Biochemist: The target is a bacterial flavin reductase like domain-containing protein, and the chain here may be just one domain of it. Its sequence: MRKNFGPKSWLYPMPVLIIATYNEDKTADAMNAAWGAISQSNHISICVSAGHKTTQNILARKAFTVSMADAAHVVACDYVGVVSGNNEPNKMEKAGFHTTPSEFVDAPVIDELPMTLDCRLVSYDEETGRLVGEIVNVSAKEEVLSENGKIDPQKWQPITFDPVNSTYLVLGEKVGNAFKDGMTLK
The starting binder is a nanobody, numbered straight along the chain shown rather than by an antibody scheme: QVQLAETGGGLVQPGGARTLSCAASESVSSFKVLGWYRQAPGKPRELVAEIKSDGSIKYGDSLKGRFTISRDNAANTVNLQMNNLAPEDTALYYCNALIVRSNAIYAYWGQGTQVTVSS

Folding the sequences together gives this model.
Amino acid sequence: MRKNFGPKSWLYPMPVLIIATYNEDKTADAMNAAWGAISQSNHISICVSAGHKTTQNILARKAFTVSMADAAHVVACDYVGVVSGNNEPNKMEKAGFHTTPSEFVDAPVIDELPMTLDCRLVSYDEETGRLVGEIVNVSAKEEVLSENGKIDPQKWQPITFDPVNSTYLVLGEKVGNAFKDGMTLK
Amino acid sequence: QVQLAETGGGLVQPGGARTLSCAASESVSSFKVLGWYRQAPGKPRELVAEIKSDGSIKYGDSLKGRFTISRDNAANTVNLQMNNLAPEDTALYYCNALIVRSNAIYAYWGQGTQVTVSS
């Protein structure tokens, strides 16, 4: 038996993206977004309202970073999504976030979050809130790399947003090999 | 779509001057923002100067007075006059534009032109 819930913006898994930008005075700001995905080769699309400070900062500097939220920083990552840097000038300090300037774009990298995309502005649609960025670099801390030098989400527990219950969940164990397990049915 | 082509780069001795020009494939008078950025090796791309559609101008930190941006609507170019150049000004210089189309703002970049200040 199937239960109908009507129209809902529900999808699993949803990312928890921490978008970091510079304010006009070159101080760092961050926000939390769940409505995002890779939308074409080396492009990320994220829904951000036109009135959001992050949108204004991106349009001014044509740059931002996107970091993956993780279990170790869930409070900090949630906090930056519920307060405005305009109303809380110590927002980043209260989150415990420190930043380093990106080597690739005019935007801050959040030091505590182990995986980051450095992005340039491609477009922003004011009517839909659709931000598109070009990913010009991906970086990760060595502590989240496997012995083969690949990023291993089992080492740092990136989180997903549960839009039904308003919670955050960790990714589970590996359950298969993409592009290979399906071949067993040939 | 919109193309931006930079010219005027090259080798310059310290204390020298250069004018960079950016030719656009569409009228520059209608662009929301038009300007110049630069990127030195190992550093992020940073603002040098920009002109908004209302005529207001913004310069990067410590560049006002040495660098001057201007828009030439007749030639369909945006120009950067650089004076008293120093080795720290060595970088790839990019033309940039923000253009409104329908309901979206699009960012365009040129390929860049190298300015090298050698002692």
Everything said here about structure or binding comes from computer prediction, not from measurement. The first step makes two swaps in the binder: valine 33 to asparagine in CDR1 and alanine 107 to valine in CDR3. Is the pair's predicted binding stronger or weaker?

Structural biologist: Neither; the two designs are predicted to be about equal, so the start stays the running best. The binder's Val33 only grazes the target's Lys62, and Asn33 does no more. Ala107 rests against the target's Leu121 and shares a backbone-to-backbone hydrogen bond with Val122. Val107 keeps both and also touches Val122 with its side chain. Valine is only slightly larger than alanine, which probably explains why it fits, but the added contact brings no predicted gain.

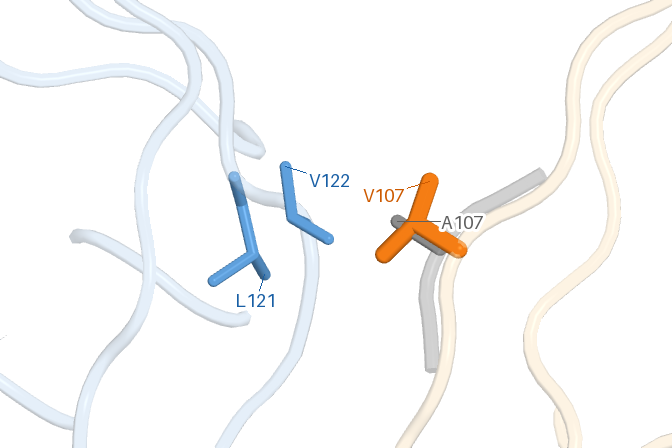
Close-up of alanine 107 to valine, with the old side chain in gray, the new one in orange and the target's Leu121 and Val122 in blue. Dashes in these pictures mark polar contacts in a single prediction; only those that persist from model to model count as bonds in the text.

Biochemist: The next step starts again from the original design and changes the same CDR3 position, alanine 107 to phenylalanine. Is that likely to hurt the interaction with the target?

Structural biologist: Yes, the predicted harm is large, and the running best is unchanged. Ala107 is a small residue lying against Leu121, with its backbone bonded to Val122. With Phe107 the prediction no longer settles on a reliable placement, so there are no new contacts to compare. A likely reason is size: phenylalanine is far bulkier than alanine or valine.

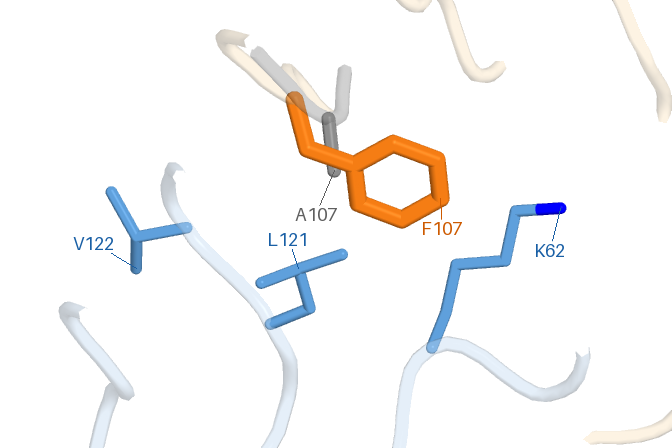
Close-up of alanine 107 to phenylalanine, with the target's Lys62, Leu121 and Val122.

Biochemist: One residue earlier in CDR3, tyrosine 106 becomes glutamine. Does this weaken or strengthen the predicted binding?

Structural biologist: It weakens it, by a wide margin, so the starting design is still the one to build on. Tyr106 lies against the target's Ser123, in the strand that runs from Arg120 to Asp125. The Gln106 variant has no trustworthy pose. Glutamine is polar but has no aromatic ring, and losing the ring's broad surface may be what matters.

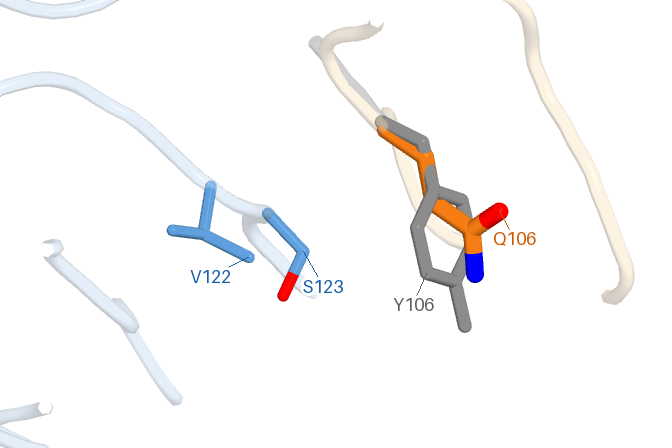
Close-up of tyrosine 106 to glutamine, with the target's Val122 and Ser123.

Biochemist: Near the beginning of CDR3, leucine 98 to phenylalanine. Stronger or weaker, as predicted?

Structural biologist: Weaker, and by a lot; the original design remains the running best. Leu98 makes its contact with Lys62, a loop residue of the target. Once Phe98 is in place, the model can't say with confidence how the binder sits. Phenylalanine is greasy like leucine, so the likelier problem is its larger, flat ring.

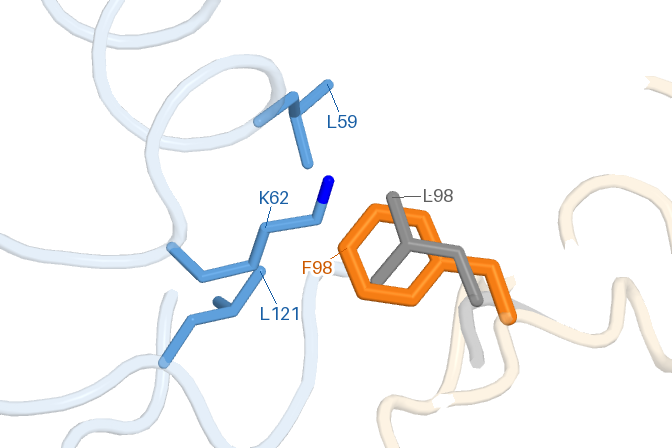
Close-up of leucine 98 to phenylalanine, with the target's Leu59, Lys62 and Leu121.

Biochemist: Now asparagine 103 to proline, also in CDR3 and again on the starting design. Would you expect it to hurt the interaction?

Structural biologist: Yes, severely, according to the prediction, and the swap is not kept. Asn103 has a backbone-to-backbone hydrogen bond with the target's Glu126, another hydrogen bond to Glu127, and close contact with Glu127 as well. For Pro103 no dependable arrangement emerges. Proline stiffens the chain and lacks the usual backbone N-H, so it may well disturb the loop's backbone pairing.

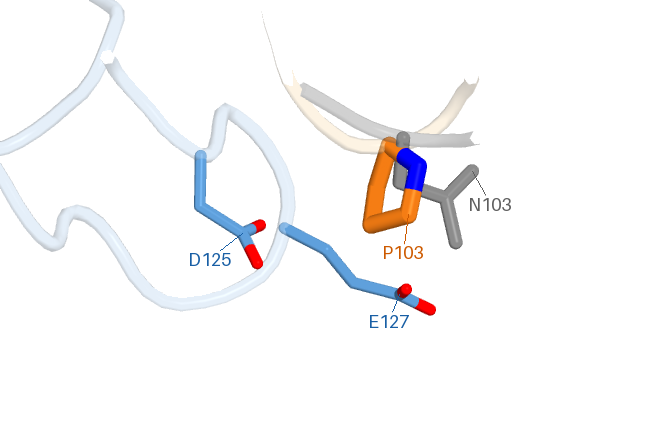
Close-up of asparagine 103 to proline, with the target's Asp125 and Glu127.

Biochemist: Isoleucine 105 to arginine, in the middle of the same loop: does it weaken or strengthen binding?

Structural biologist: Weakens, with a large predicted drop, so the running best stands. Ile105 touches the target's Leu59 and Glu126, and its backbone bonds with that of Tyr124. The Arg105 version can't be placed reliably. Glu126 might seem to invite a positive charge, but arginine is long and charged where a greasy side chain had met Leu59, and that is a plausible cause.

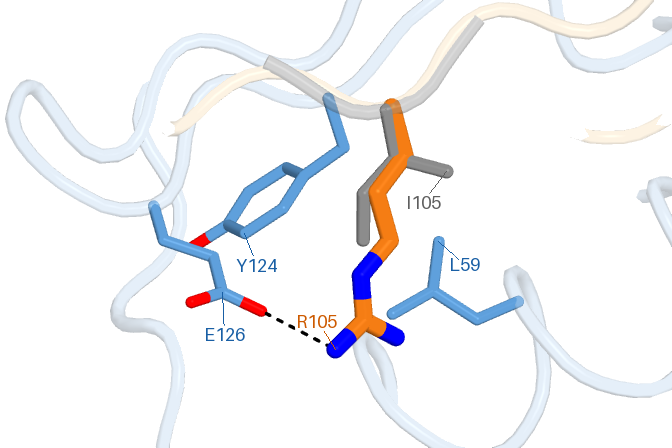
Close-up of isoleucine 105 to arginine, with the target's Leu59, Tyr124 and Glu126.

Biochemist: The next step pairs two swaps on the starting design, valine 33 to glutamine in CDR1 and leucine 98 to tyrosine in CDR3. Is the predicted binding stronger or weaker?

Structural biologist: Much weaker, and neither swap is carried forward. In the running best, Val33 lightly meets Lys62 and Leu98 makes fuller contact with it. Neither Gln33 nor Tyr98 has a believable position to compare. Tyr98 brings a large ring, as Phe98 did, so it is a reasonable suspect, but the pair can't show how much Gln33 contributes.

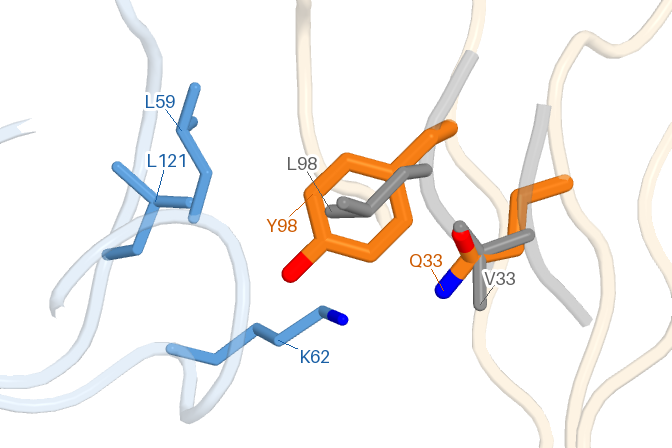
Close-up of leucine 98 to tyrosine and valine 33 to glutamine, with the target's Leu59, Lys62 and Leu121.

Biochemist: Another pair, both in CDR3: asparagine 103 to isoleucine and isoleucine 105 to phenylalanine. Is this likely to hurt the interaction?

Structural biologist: Yes, badly, as modelled, which leaves the starting design in place. Asn103 gives up a polar side chain that serves Glu127, while Ile105 gives up the compact greasy one that meets Leu59 and Glu126. With both changed, the predicted pose is too uncertain to read. Lost polarity at 103 or extra bulk at 105 could each be responsible, and this step can't separate them.

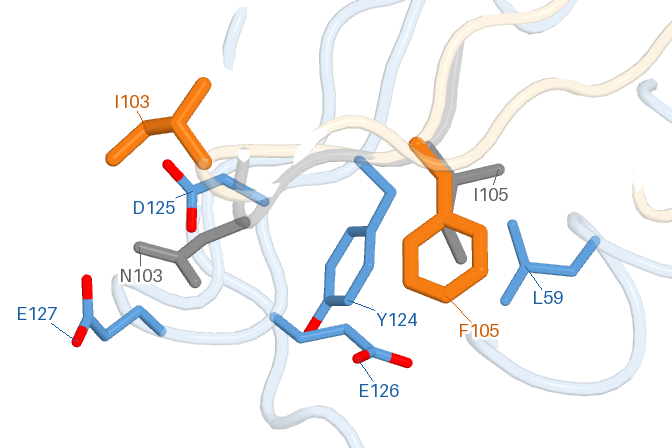
Close-up of asparagine 103 to isoleucine and isoleucine 105 to phenylalanine, with the variant laid onto the earlier design's pose, showing the target's Leu59, Tyr124, Asp125, Glu126 and Glu127.

Biochemist: Between those two positions, alanine 104 to isoleucine, made alone on the starting design. Does it weaken or strengthen binding to the target?

Structural biologist: It strengthens it, with a large predicted gain, and Ile104 becomes part of the running best. Ala104 sits against the target's Asp125, and Ile104 touches that same residue. The list of contacts therefore doesn't explain the size of the gain. Isoleucine does offer more greasy surface than alanine, which may help, but that is only an inference.

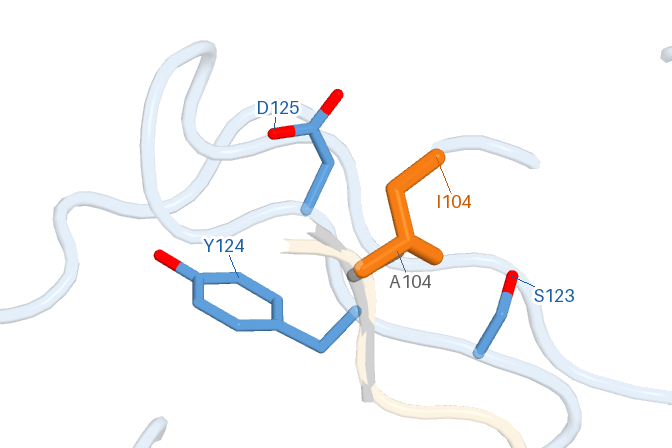
Close-up of alanine 104 to isoleucine, with the target's Ser123, Tyr124 and Asp125.

Biochemist: With Ile104 in place, valine 100 in CDR3 changes to lysine. Stronger or weaker?

Structural biologist: Stronger, by a plain predicted margin, so Lys100 joins Ile104 in the running best. Val100 has no steady contact with the target. Lys100 forms a salt bridge with Glu126. The likely reason is simple charge pairing: a positive side chain now meets a negative one where the binder had made no use of the target.

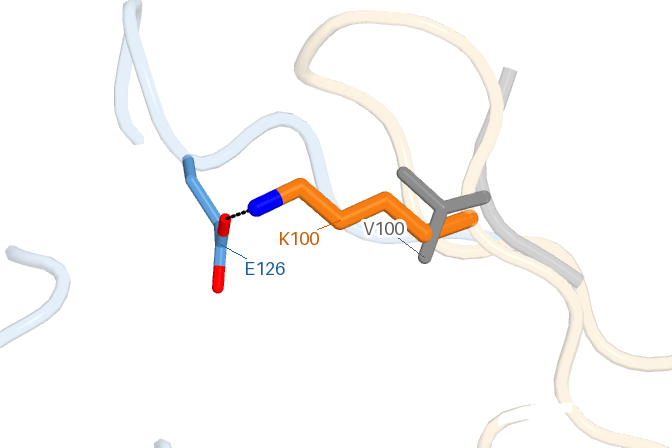
Close-up of valine 100 to lysine, with the target's Glu126.

Biochemist: On that updated design, tyrosine 106 to tryptophan. Is the swap likely to hurt the interaction?

Structural biologist: No, the predicted interaction probably stays about the same, and Tyr106 is retained. Both side chains lie against Ser123. Tryptophan is larger but still aromatic, which may be why it is tolerated where glutamine was not.

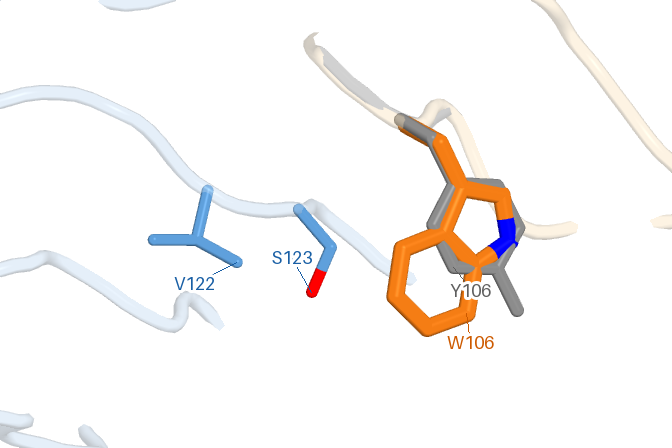
Close-up of tyrosine 106 to tryptophan, with the target's Val122 and Ser123.

Biochemist: Back at position 105, isoleucine to asparagine, still with Ile104 and Lys100 present. Weaken or strengthen?

Structural biologist: It weakens the predicted binding plainly, so Ile105 stays. Asn105 still touches Leu59, keeps the backbone bond with Tyr124, and swaps its contact with Glu126 for a hydrogen bond to it. Elsewhere, the binder's Pro44 loses touch with the target's Val105, and Leu98 with Lys62. One new hydrogen bond apparently doesn't repay the lost greasy surface and those more distant contacts.

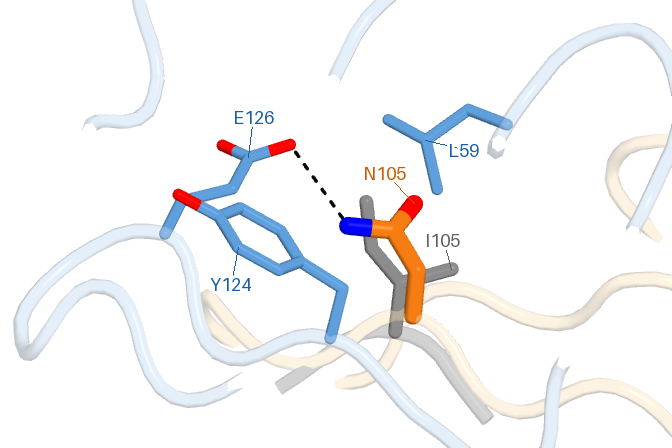
Close-up of isoleucine 105 to asparagine, with the target's Leu59, Tyr124 and Glu126.

Biochemist: Asparagine 103 to tyrosine, on the same running best. Does that make the predicted binding stronger or weaker?

Structural biologist: Neither; the two come out about equal, and Asn103 is kept. Tyr103 holds on to the backbone bond with Glu126 and still lies against Glu127, but the hydrogen bond to Glu127 is gone. Ala107 also picks up a contact with Val122. The small loss and small gain may offset each other.

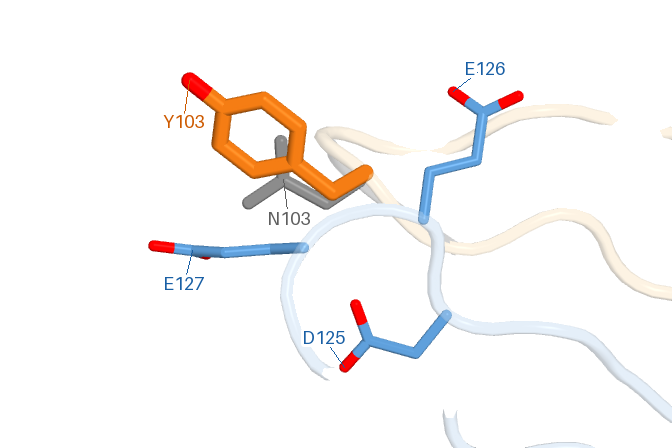
Close-up of asparagine 103 to tyrosine, with the target's Asp125, Glu126 and Glu127.

Biochemist: Two neighbors change together next: isoleucine 105 to leucine and tyrosine 106 to phenylalanine. Is the pair likely to hurt the interaction?

Structural biologist: Yes, it is predicted to be plainly worse, so both original residues remain. Yet the contacts look the same: Leu105 still meets Leu59 and Glu126 and keeps its backbone bond with Tyr124, and Phe106 still rests on Ser123. Nothing listed accounts for the drop. Leucine's different branching or phenylalanine's missing hydroxyl could matter, but the step doesn't isolate either.

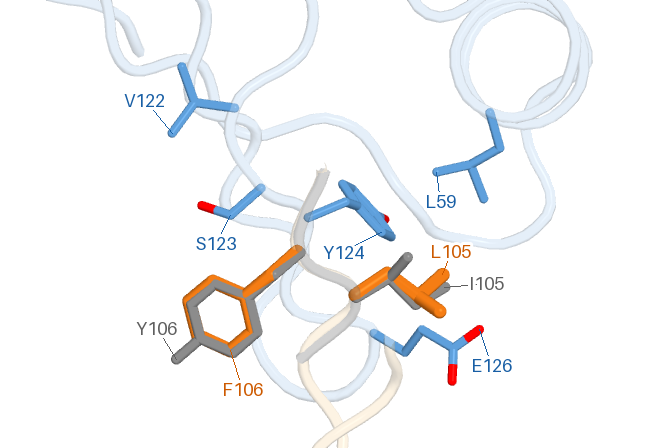
Close-up of isoleucine 105 to leucine and tyrosine 106 to phenylalanine, with the target's Leu59, Val122, Ser123, Tyr124 and Glu126.

Biochemist: Leucine 98 to aspartate puts a negative charge near the target's Lys62. Does it weaken or strengthen binding?

Structural biologist: It weakens it, again by a plain predicted margin, and Leu98 stays. Asp98 does form a salt bridge with Lys62, and the binder's Asn96 gains a hydrogen bond to it. But Glu50, in CDR2, loses its own salt bridge with that lysine. The new charge probably replaces an existing partner more than it adds one, at the cost of leucine's greasy surface.

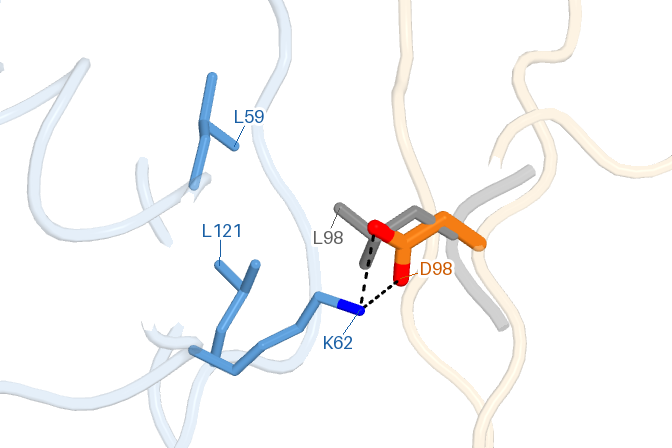
Close-up of leucine 98 to aspartate, with the target's Leu59, Lys62 and Leu121.

Biochemist: A pair of isoleucines now, leucine 98 to isoleucine and asparagine 103 to isoleucine, on the design with Ile104 and Lys100. Stronger or weaker?

Structural biologist: Far weaker by prediction, so neither is adopted. Ile98 still touches Lys62. Ile103 keeps the backbone bond with Glu126 and its contact with Glu127, losing only the hydrogen bond to Glu127. Tyr103 lost that bond too without a predicted penalty, so its absence alone is a poor explanation. The contacts leave this large drop unexplained, and the blame can't be divided.

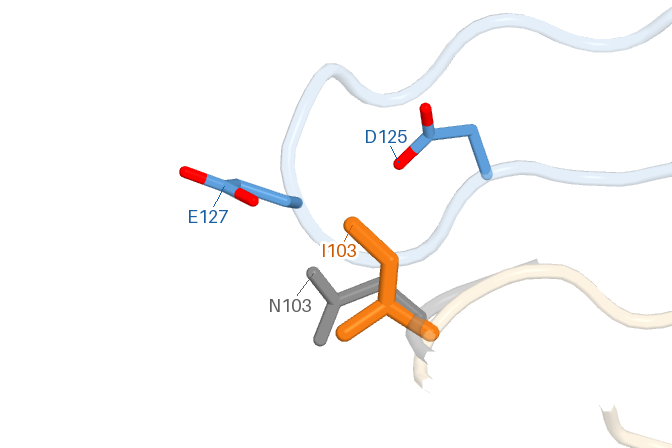
Close-up of asparagine 103 to isoleucine, with the target's Asp125 and Glu127.

Biochemist: Another CDR3 pair, on the same running best: isoleucine 99 to valine and asparagine 103 to serine. Is it likely to hurt the interaction with the target?

Structural biologist: No, it should actually help; the predicted gain is plain, and both swaps enter the running best. Position 99 has no steady contact with the target before or after. Ser103 keeps the backbone bond with Glu126 and the contact with Glu127, while trading its hydrogen bond to Glu127 for one to Asp125. Ala107 also gains contact with Val122. Serine is small and polar, which may suit this acidic stretch, but the gain belongs to the pair.

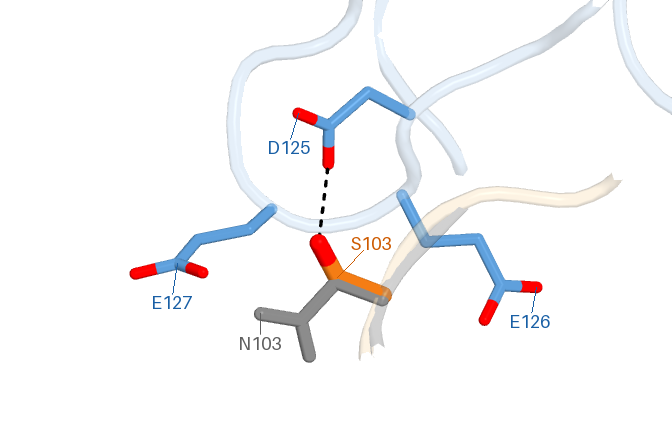
Close-up of asparagine 103 to serine, with the target's Asp125, Glu126 and Glu127.

Biochemist: With Val99, Lys100, Ser103 and Ile104 all in place, lysine 32 in CDR1 changes to isoleucine. Does that weaken or strengthen binding?

Structural biologist: Neither; the predicted binding holds steady, and Lys32 stays. Neither side chain has a steady contact with the target, so a small effect is unsurprising, even though the swap removes a positive charge.

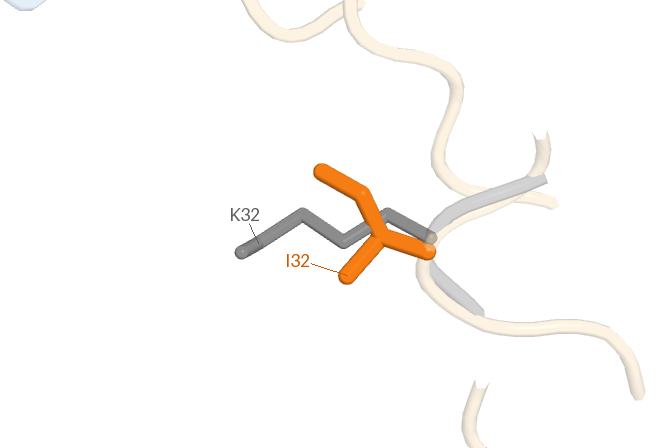
Close-up of lysine 32 to isoleucine, where no target residue is close enough to be drawn.

Biochemist: Which design is best overall, then?

Structural biologist: The one carrying isoleucine 99 to valine, valine 100 to lysine, asparagine 103 to serine and alanine 104 to isoleucine. It is predicted to bind far better than the start. Its sequence: QVQLAETGGGLVQPGGARTLSCAASESVSSFKVLGWYRQAPGKPRELVAEIKSDGSIKYGDSLKGRFTISRDNAANTVNLQMNNLAPEDTALYYCNALVKRSSIIYAYWGQGTQVTVSS

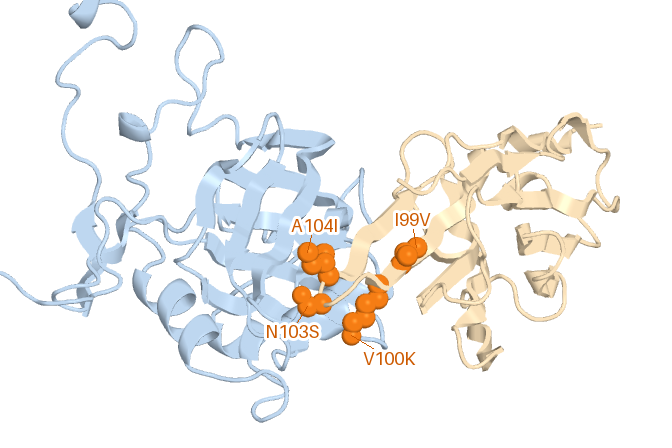
The whole final complex, with the target in pale blue, the binder in pale orange and the side chains that differ from the start as orange spheres.

Biochemist: What does this target want from a binder?

Structural biologist: The predictions favor a CDR3 that lies along the target's 120 to 125 strand and the acidic residues after it, with backbone bonds from binder positions 103, 105 and 107 to Glu126, Tyr124 and Val122. Position 105 favors isoleucine: arginine and asparagine are each predicted to be worse alone, and phenylalanine and leucine fare worse in pairs. Position 104 favors isoleucine over alanine. Position 106 wants an aromatic residue, with tyrosine and tryptophan about equal, glutamine much worse, and phenylalanine unresolved because it was paired. Position 107 should stay small; valine seems tolerable, but phenylalanine does not.

At 103, serine looks best, though it arrived with Val99. Tyrosine is tolerated, proline is one to avoid, and isoleucine appears only in pairs that do badly. Lysine at 100 is favored for its salt bridge with Glu126. Around the target's Lys62, the predictions favor keeping leucine at 98 and leaving the charge pairing to Glu50: phenylalanine and aspartate are worse there alone, and tyrosine and isoleucine are worse in pairs. The broader lesson is to add charge where a target charge lacks a partner, as at Glu126, and to be wary of bulk or new charge where a side chain already fits.